# Swaps in a minibinder against N-acetylmuramoyl-L-alanine amidase

Target, N-acetylmuramoyl-L-alanine amidase: MAYKANTKKRARTDFLVVHCAATKPSANIGAYDIDRWHRAQGWFCIGYHYVIRRDGTVEEGRDLEVIGAHVSGHNEYSVGICMAGGVSEKDVNVPENNFTPAQLESLKKLLLELRTKYPKARIQGHRDFPGVKKACPSFDVASWLKAEGIPNP

Starting binder: SIDEQLAEMNEDQLAGALNLARRHRALKRRGRSLRESIAARQMLHEMGIDFEKMDDAQSREVIRRARRFLRKARQ

Folding the sequences together gives this model.
Amino acid sequence: MAYKANTKKRARTDFLVVHCAATKPSANIGAYDIDRWHRAQGWFCIGYHYVIRRDGTVEEGRDLEVIGAHVSGHNEYSVGICMAGGVSEKDVNVPENNFTPAQLESLKKLLLELRTKYPKARIQGHRDFPGVKKACPSFDVASWLKAEGIPNP
Amino acid sequence: SIDEQLAEMNEDQLAGALNLARRHRALKRRGRSLRESIAARQMLHEMGIDFEKMDDAQSREVIRRARRFLRKARQ
């Protein structure tokens, strides 16, 4: 489902950025839920380009060619991919790597597909940008890429 | 700084910051918190500004600055 958005398109894509939704493992949320939340806060639509649900289903968010709203200072040249989860069931203030095998498999497949479209784009987590002090996406993306054999230019 | 963070935001993010600061002020007056809402928690997660730790004066300053940056972004 295509979400209506701000009409400004990205001129280039330098990064594929992995996020988490900072939701509990038990929270069954997807692109539709996040779109409602972002619109309620005054955004045109969901700020991420893709959402990966807990069961591994990949949903489209903001149109891929449109500037997203997912990483301050870098939106104009990045694609945002959000995985449902990323905090503890017991305490939403505690970051936790709780992504399912299905989610990680879907993430790998999606990143490889996006890399064919954007061969120069680097893959990283939100927290890997300079000055970011948050734990998003609650795991070490660089280590995961290496473990999965995913090339990163 | 708050100014540096706001200056890097696009129009969507600035509108979000403005709304979150306003909501925080309103909720705090009633003894309630942004974190009571899954939607607000997700937005706090993305924004990088800890609105919940702000007193009223700090929140008013964020509102003032976010409106200024938003006006610039819309020119």
């Amino acid at each position: 489902m295509a979400y209506k958005a701000n009409t400004k398109k990205r001129a280039r894509t330098d990064f594929l950025v992995v996020h988490c939704a900072a939701t509990k493992p038990s929270a069954n949320i997807g692109a539709y839920d996040i779109d409602r939340w972002h619109r309620a806060q005054g955004w045109f639509c969901i700020g991420y380009h893709y959402v990966i649900r807990r069961d591994g289903t990949v949903e489209e968010g903001r149109d891929l060619e449109v500037i997203g709203a997912h990483v301050s200072g870098h939106n104009e040249y990045s694609v945002g991919i959000c995985m449902a989860g990323g905090v503890s069931e017991k305490d939403v203030n505690v970051p936790e790597n709780n992504f399912t095998p299905a989610q990680l498999e879907s993430l790998k497949k999606l990143l490889l597909e996006l890399r064919t479209k954007y061969p120069k784009a680097r893959i990283q987590g939100h927290r890997d940008f300079p000055g970011v002090k948050k734990a998003c996406p609650s795991f070490d993306v660089a280590s995961w890429l290496k473990a999965e054999g995913i090339p990163n230019p | 700084s708050i100014d540096e963070q706001l200056a890097e935001m696009n129009e969507d993010q600035l509108a979000g910051a403005l709304n979150l600061a306003r909501r925080h002020r309103a909720l705090k007056r009633r003894g309630r918190s942004l974190r009571e809402s899954i939607a607000a928690r997700q937005m706090l997660h993305e924004m990088g500004i800890d609105f919940e730790k702000m007193d009223d004066a700090q929140s008013r300053e964020v509102i003032r600055r976010a409106r200024r940056f938003l006006r610039k972004a819309r020119q």

All structures and outcomes here are computed predictions, untested by experiment.

Variant 1. Briefly: what do the binder swaps glutamate 8 to lysine and methionine 9 to arginine do to binding? Prediction: they impair it greatly. In the starting design, Glu8 on the first helix rests against target Gly73, and Met9 in the following loop grazes target Ser72. The variant has no reliable pose. Added positive charge may be unwelcome here, but neither swap is isolated. The starting design remains the incumbent, the best so far.

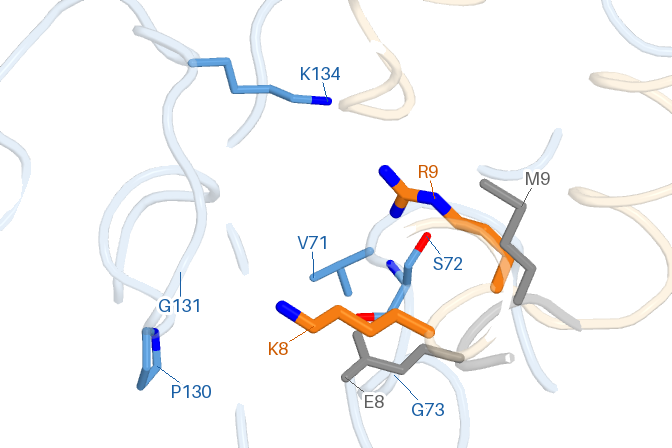
Glutamate 8 to lysine and methionine 9 to arginine, overlaid on the earlier pose near target Ser72 and Gly73, with old side chains gray, new ones orange and target residues blue. Each close-up shows one of several predicted models, with close polar atoms joined by dashes; the description keeps to bonds found in a majority of the models.

Variant 2. Is glutamine 13 to serine affinity-enhancing, affinity-reducing or neutral? Prediction: strongly affinity-reducing. Gln13, on the binder's second helix, hydrogen-bonds to target Asn75. Serine is also polar but probably too short to span that gap, and the variant finds no dependable placement. Gln13 stays.

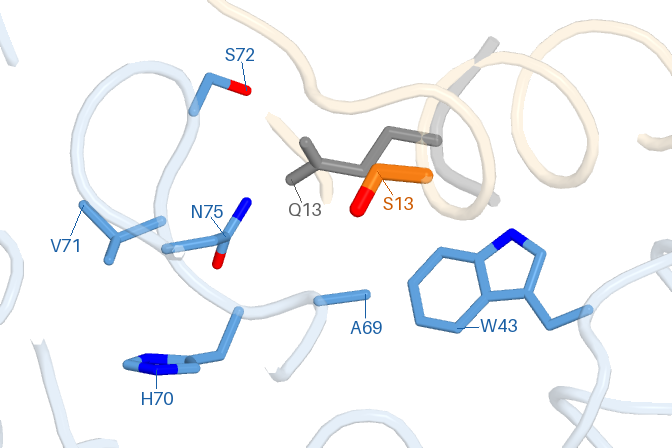
Glutamine 13 to serine, overlaid on the earlier pose near target Trp43 and Asn75.

Variant 3. Suppose we swap aspartate 12 to glycine and arginine 23 to threonine. Does the binder become poorer? Prediction: yes, much poorer. Both sit on the second helix. Asp12 forms a salt bridge with target Arg62, hydrogen-bonds to target Trp43 and the Phe44 backbone, and lies against target Trp43 and Ala69. Arg23 only brushes target Gln41. With no trustworthy pose to inspect, the missing aspartate is the likelier cause. Neither swap is kept.

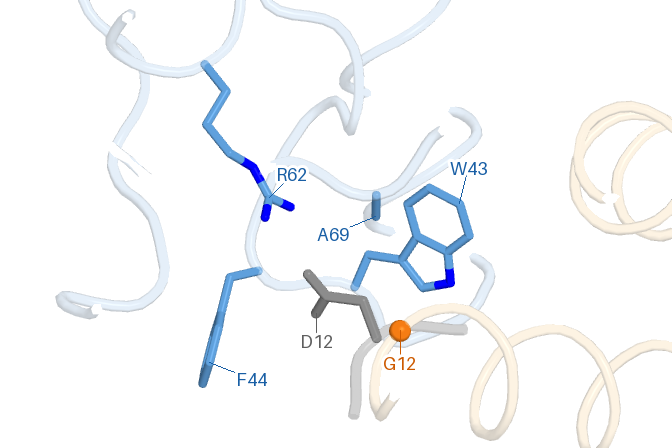
Aspartate 12 to glycine, overlaid on the earlier pose near target Phe44 and Arg62.

Variant 4. What is your verdict on aspartate 12 to valine, alanine 15 to leucine and glutamate 46 to valine: help, hindrance or neither? Prediction: a hindrance. Valine cannot reproduce Asp12's salt bridge, or the hydrogen bond from Glu46, on the third helix, to target Tyr48. Leucine adds bulk where Ala15, on the second helix, skims target Gln41 and Gly42. The pose is uncertain and the blame cannot be divided. The incumbent stands.

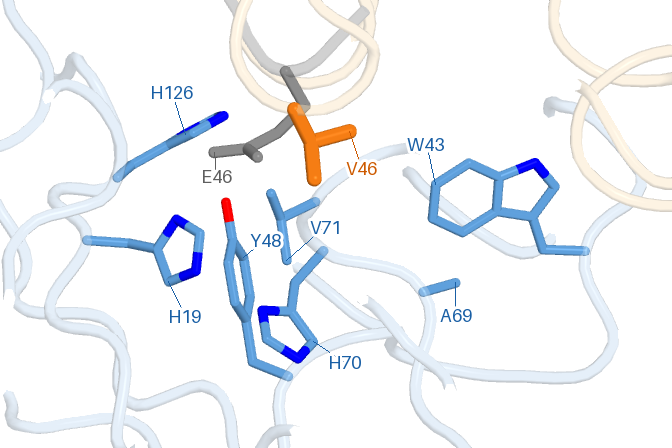
Glutamate 46 to valine, with target His19, Tyr48 and His126.

Variant 5. Does glycine 48 to glutamate make the binder weaker? Prediction: no, stronger. Gly48, in the loop after the third helix, hardly reaches target Lys134. Glutamate lies against target Val132 and hydrogen-bonds to the target's Lys133 backbone, and its charge plausibly suits this lysine-bearing loop. Nearby, binder Glu46 gains a hydrogen bond to target His126 and the backbone of binder Met47 gains one to target Lys134, though binder Met43 leaves target His38. This variant becomes the incumbent.

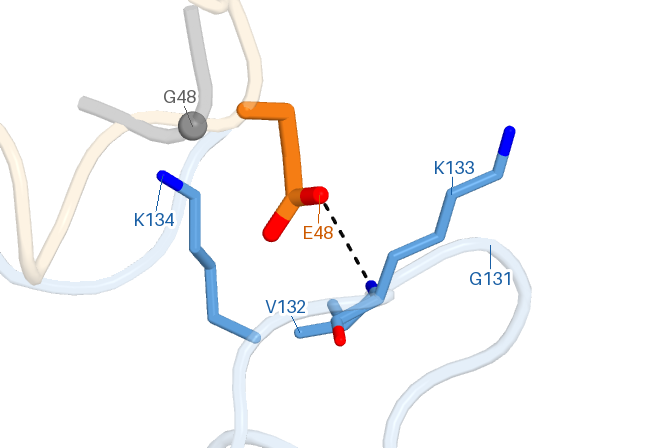
Glycine 48 to glutamate, with target Val132, Lys133 and Lys134.

Variant 6. How does glutamate 46 to glycine affect the bound state? Prediction: it is greatly destabilised. In the incumbent, Glu46 nestles among target His19, Tyr48 and His126, hydrogen-bonding to each. Glycine makes no lasting contact, so this pocket apparently needs filling. Contacts regained by binder Glu8 and Met43 do not compensate, and Glu46 stays.

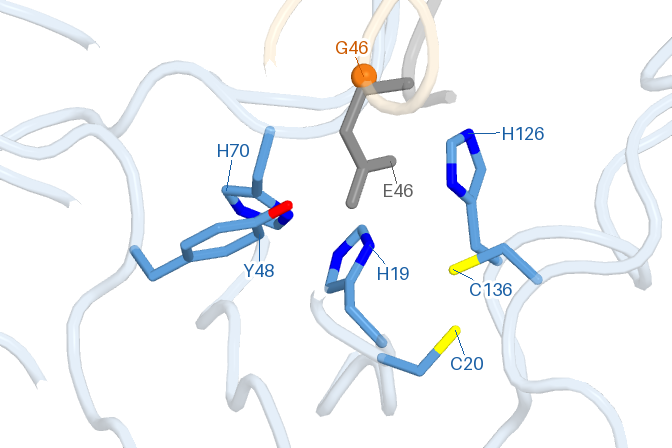
Glutamate 46 to glycine, with target His19, Tyr48 and His126.

Variant 7. Briefly: asparagine 10 to glutamine plus glutamate 46 to glutamine, and binding? Prediction: they impair it severely. In the loop before the second helix, Gln10 keeps Asn10's hydrogen bond to the target's Gly68 backbone and adds target Thr7 and Ile67. Gln46 keeps target Tyr48 but trades His19 and His126 for His38, Trp43, Ala69 and His70. Binder Glu8 and Asp12 lose hydrogen bonds to the target backbone, so the new contacts may come at the expense of the wider fit. Both swaps are dropped.

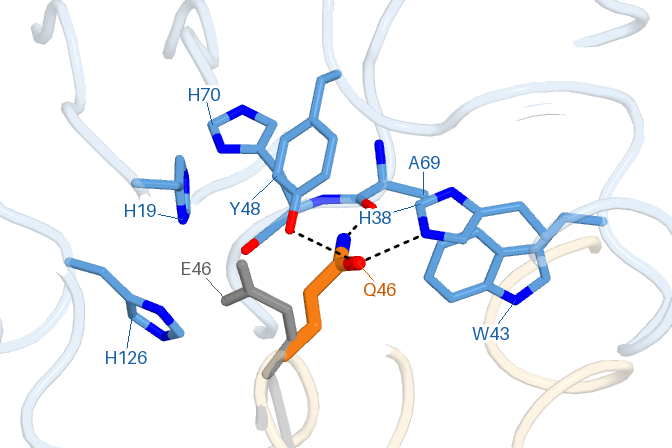
Glutamate 46 to glutamine, with target His19, His38, Tyr48 and His126.

Variant 8. Classify asparagine 19 to histidine with glutamate 48 to isoleucine: affinity-enhancing, affinity-reducing or neutral? Prediction: sharply affinity-reducing. Asn19, on the second helix, hydrogen-bonds to the target's Gln41 backbone, where a ring may fit badly. Isoleucine cannot make Glu48's side-chain bond to the target's Lys133 backbone. Either could explain why no reliable pose emerges. The incumbent is unchanged.

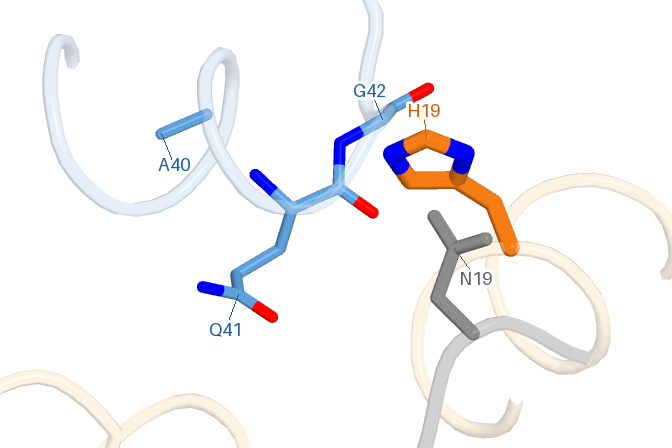
Asparagine 19 to histidine, with target Gln41 and Gly42.

Variant 9. Suppose glutamate 8 to asparagine and aspartate 12 to arginine are present. Is this a poorer binder? Prediction: yes, far poorer. Glu8 bonds to target Gly73 backbone to backbone, which asparagine could in principle preserve. Arg12, however, would put a long, positive side chain opposite target Arg62. Repulsion is a reasonable guess, as the variant cannot be placed with confidence. Neither swap survives.

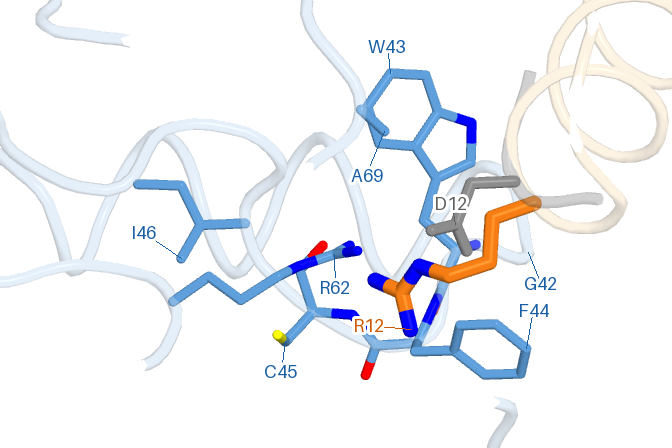
Aspartate 12 to arginine, overlaid on the earlier pose near target Phe44 and Arg62.

Variant 10. Your verdict on glutamate 11 to lysine with glutamine 42 to serine: help, hindrance or neither? Prediction: a hindrance. On the second helix, Lys11 loses Glu11's contact with target Phe44. On the third, Ser42 keeps Gln42's contact with target Trp37 and hydrogen bond to His38, but no longer reaches target Ala21 or Tyr48. Either loss may matter, and the incumbent holds.

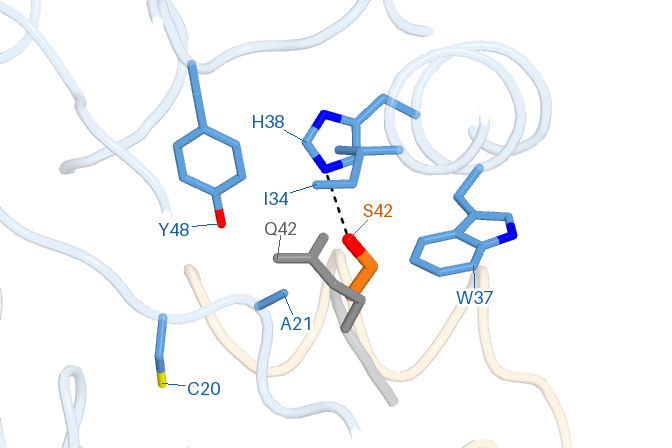
Glutamine 42 to serine, with target Ala21, Trp37, His38 and Tyr48.

Variant 11. Does arginine 41 to valine weaken binding? Prediction: yes, greatly. Arg41, on the third helix, lies against target Val92, and the variant has no credible pose. Valine is shorter and less suited to a helix, but that lone contact does not explain so large a drop. Arg41 stays.

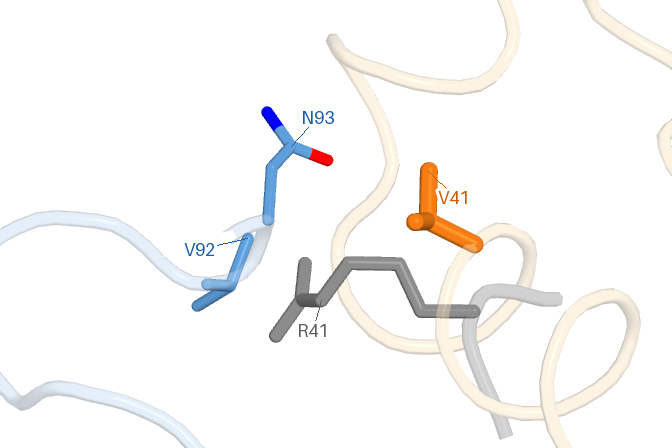
Arginine 41 to valine, overlaid on the earlier pose near target Val92 and Asn93.

Variant 12. What is the impact of glutamine 13 to valine on the bound state? Prediction: it is heavily destabilised. Gln13 now rests on target Trp43 and hydrogen-bonds to target Ser72 and Asn75. Valine merely grazes target Trp43, Ala69 and Asn75, and binder Glu8 loses its backbone bond to target Gly73. Together with serine, this suggests the position needs both length and a polar tip. The swap is discarded.

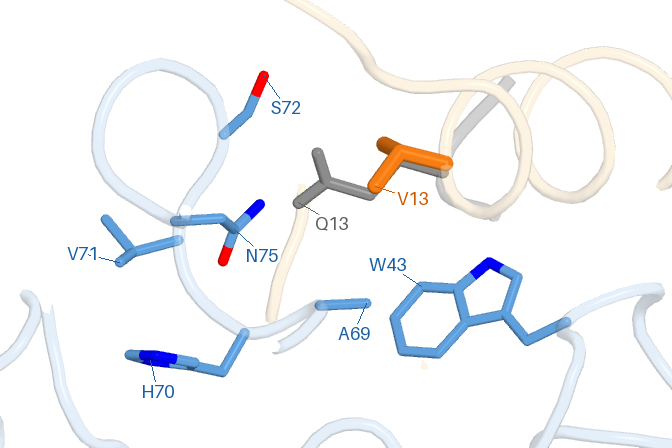
Glutamine 13 to valine, with target Trp43, Ser72 and Asn75.

Variant 13. Briefly: asparagine 10 to aspartate plus histidine 45 to glutamine, and binding? Prediction: they impair it badly. Asp10 loses the bond to the target's Gly68 backbone, perhaps because aspartate lacks asparagine's hydrogen-bond donor. On the third helix, Gln45 retains His45's bond to the target's Cys20 backbone and its contact with Cys136, but not the ring's snug fit against target Cys20 and Ala22. Binder Glu8, Asp12 and Gln13 also lose contacts, despite gains along the third helix. Neither swap is carried forward.

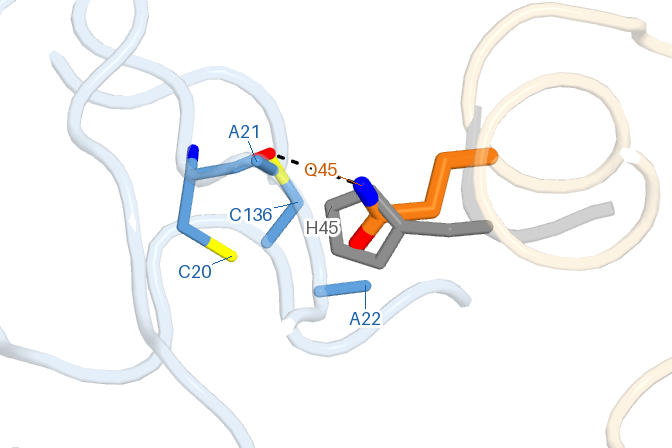
Histidine 45 to glutamine, with target Cys20, Ala22 and Cys136.

Variant 14. Is aspartate 12 to phenylalanine with leucine 20 to proline affinity-enhancing, affinity-reducing or neutral? Prediction: strongly affinity-reducing, with no dependable pose. Phenylalanine cannot pair with target Arg62 through a salt bridge. Leu20 has only slight contact with target Gln41, but proline there could break the second helix. Both are plausible causes, and the incumbent remains.

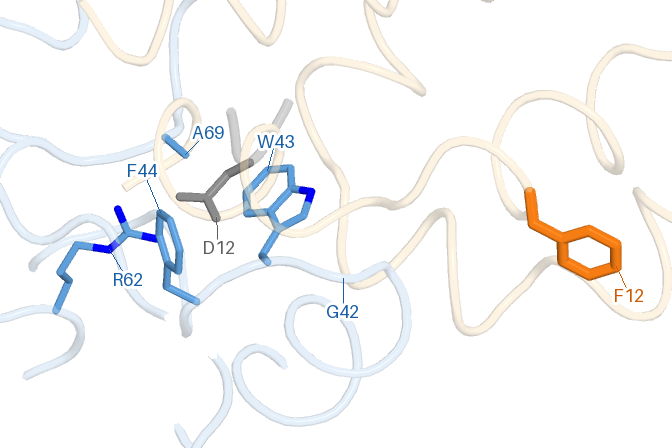
Aspartate 12 to phenylalanine, overlaid on the earlier pose near target Trp43, Phe44 and Arg62.

Variant 15. Suppose we swap alanine 15 to arginine and arginine 35 to serine. Does the binder become poorer? Prediction: no, better. Arg15 lies against target Gly42, as alanine does. Ser35, in the loop before the third helix, gives up Arg35's hydrogen bond and contact with target Asn93, which seem dispensable. The contacts do not explain the gain, and neither swap can claim it alone. Both enter the new incumbent.

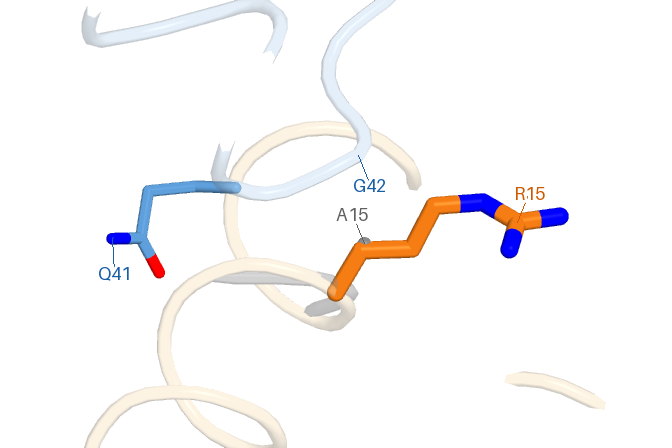
Alanine 15 to arginine, with target Gln41 and Gly42.

Variant 16. Is alanine 39 to glycine a help, a hindrance or neither? Prediction: neither, really. Ala39, on the third helix, sets its methyl group against target Trp37, whereas glycine scarcely meets the ring. That small contact appears to count for little. The incumbent keeps its place.

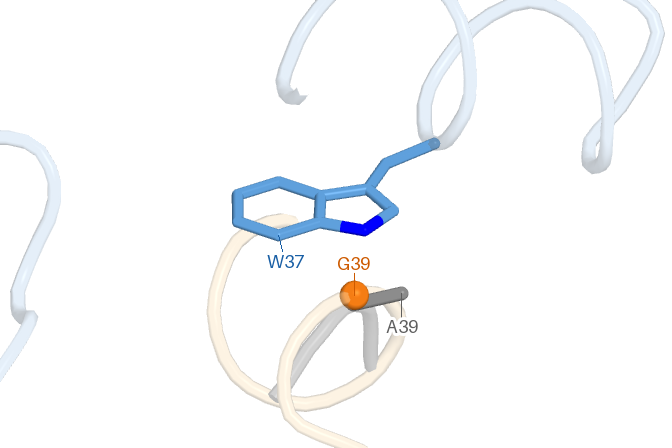
Alanine 39 to glycine, with target Trp37.

Variant 17. Do isoleucine 38 to proline, alanine 39 to glycine and glutamine 42 to histidine make the binder weaker? Prediction: no, stronger. Early in the third helix, Pro38 gives up Ile38's contact with target Thr23 and, like Gly39, only brushes target Trp37. His42 keeps the hydrogen bond to target His38, replaces the one to Tyr48 with one to the target's Ala21 backbone, and sits against target Trp37 and Tyr48. Binder Leu20 settles against target Gln41, while binder Glu48 loses its bond to target Lys133. A polar ring plausibly suits this aromatic site, and Gly39 alone is neutral, but the shares of His42 and Pro38 cannot be separated. All three join the incumbent.

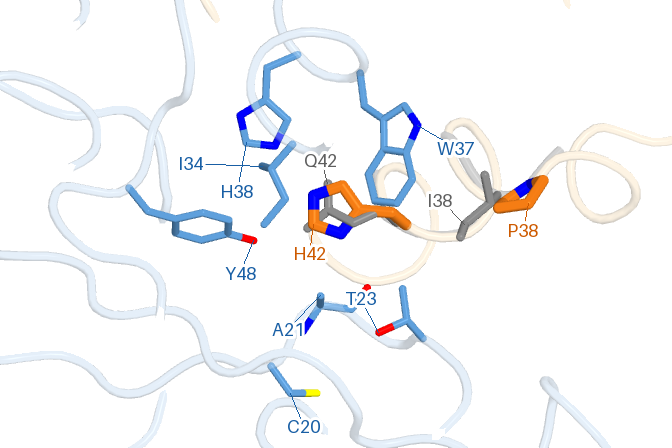
Glutamine 42 to histidine and isoleucine 38 to proline, with target Ala21, Trp37, His38 and Tyr48.

Variant 18. How do serine 37 to phenylalanine, glutamate 46 to methionine and serine 59 to leucine affect the bound state? Prediction: it is essentially unaltered. Binder positions 37, in a loop, and 59, on the fourth helix, make no lasting target contact before or after. Met46 exchanges glutamate's hydrogen bonds for nonpolar contact with target His38, Trp43, Tyr48 and His70. Binder Glu48 and Arg41 gain hydrogen bonds, while binder Asn19, Leu20 and Met47 lose contacts. The exchange seems even, and the incumbent stays.

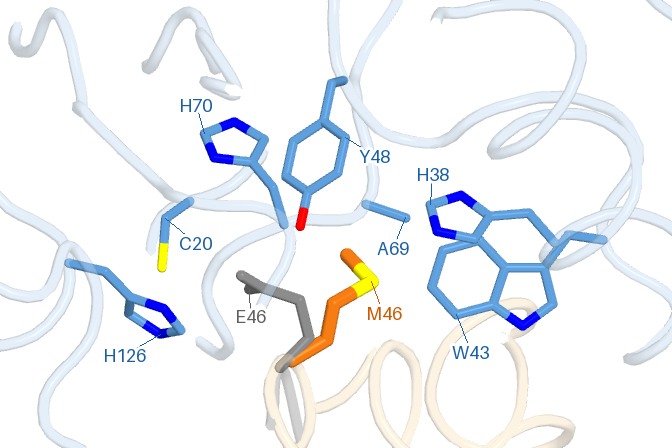
Glutamate 46 to methionine, with target His38, Trp43, Tyr48 and His70.

Variant 19. Briefly: glutamate 46 to methionine plus arginine 65 to lysine, and binding? Prediction: no real effect. Position 65, on the fourth helix, stays clear of the target, and Met46 again lies among target His38, Trp43, Tyr48 and His70. A long, flexible nonpolar side chain can apparently stand in for glutamate, so the charge is not essential. Neither swap is adopted.

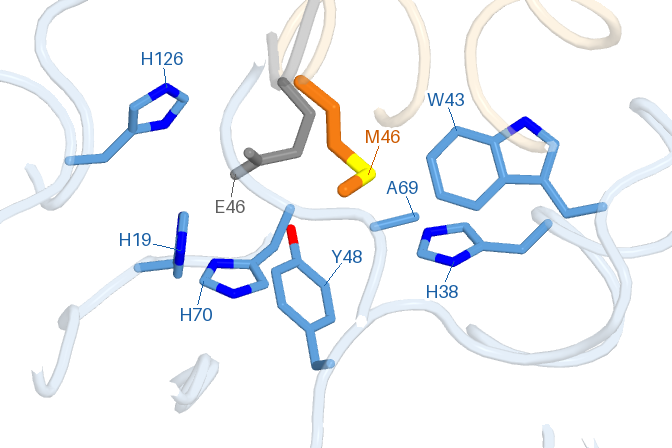
Glutamate 46 to methionine, with target His19, Trp43, Tyr48 and His126.

The best design overall is variant 17: SIDEQLAEMNEDQLRGALNLARRHRALKRRGRSLSESPGARHMLHEMEIDFEKMDDAQSREVIRRARRFLRKARQ

It carries Arg15, Ser35, Pro38, Gly39, His42 and Glu48. Its modelled interface is confident, and it is predicted to bind far better than the starting design.

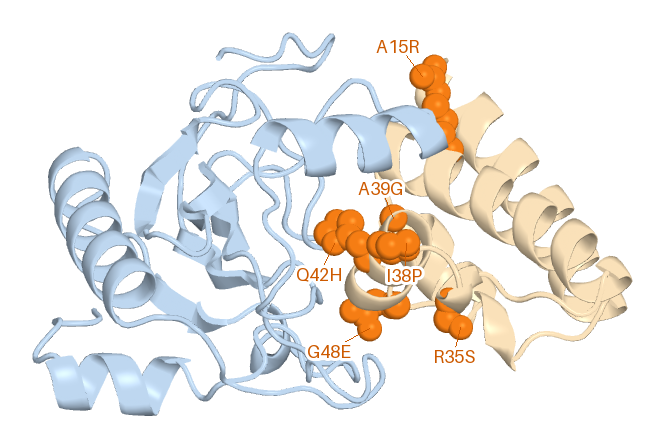
The final complex, with the target pale blue, the binder pale orange and side chains that differ from the start as orange spheres.

The predictions favor a binder that holds two patches of this target. In and just before the second helix, they favor a short acid at 12 facing target Arg62 and the Phe44 backbone, and a long, polar glutamine at 13 reaching target Asn75. The amides of Asn10 and Asn19 bond to the target backbone, as does Arg15 in the final model. In and after the third helix, they favor Arg41 against target Val92, histidine at 42 beside target Trp37 and Tyr48, histidine at 45 beside target Cys20 and Cys136, glutamate or methionine filling the pocket at 46, and glutamate at 48 against target Val132.

The predictions clearly disfavor serine or valine at binder position 13, valine at 41 and glycine at 46. Every variant that replaces Asp12 also fares worse, as does the one with glutamine at 46, though always in company with other swaps. The binder's contacts at 35, 38 and 39 appear expendable.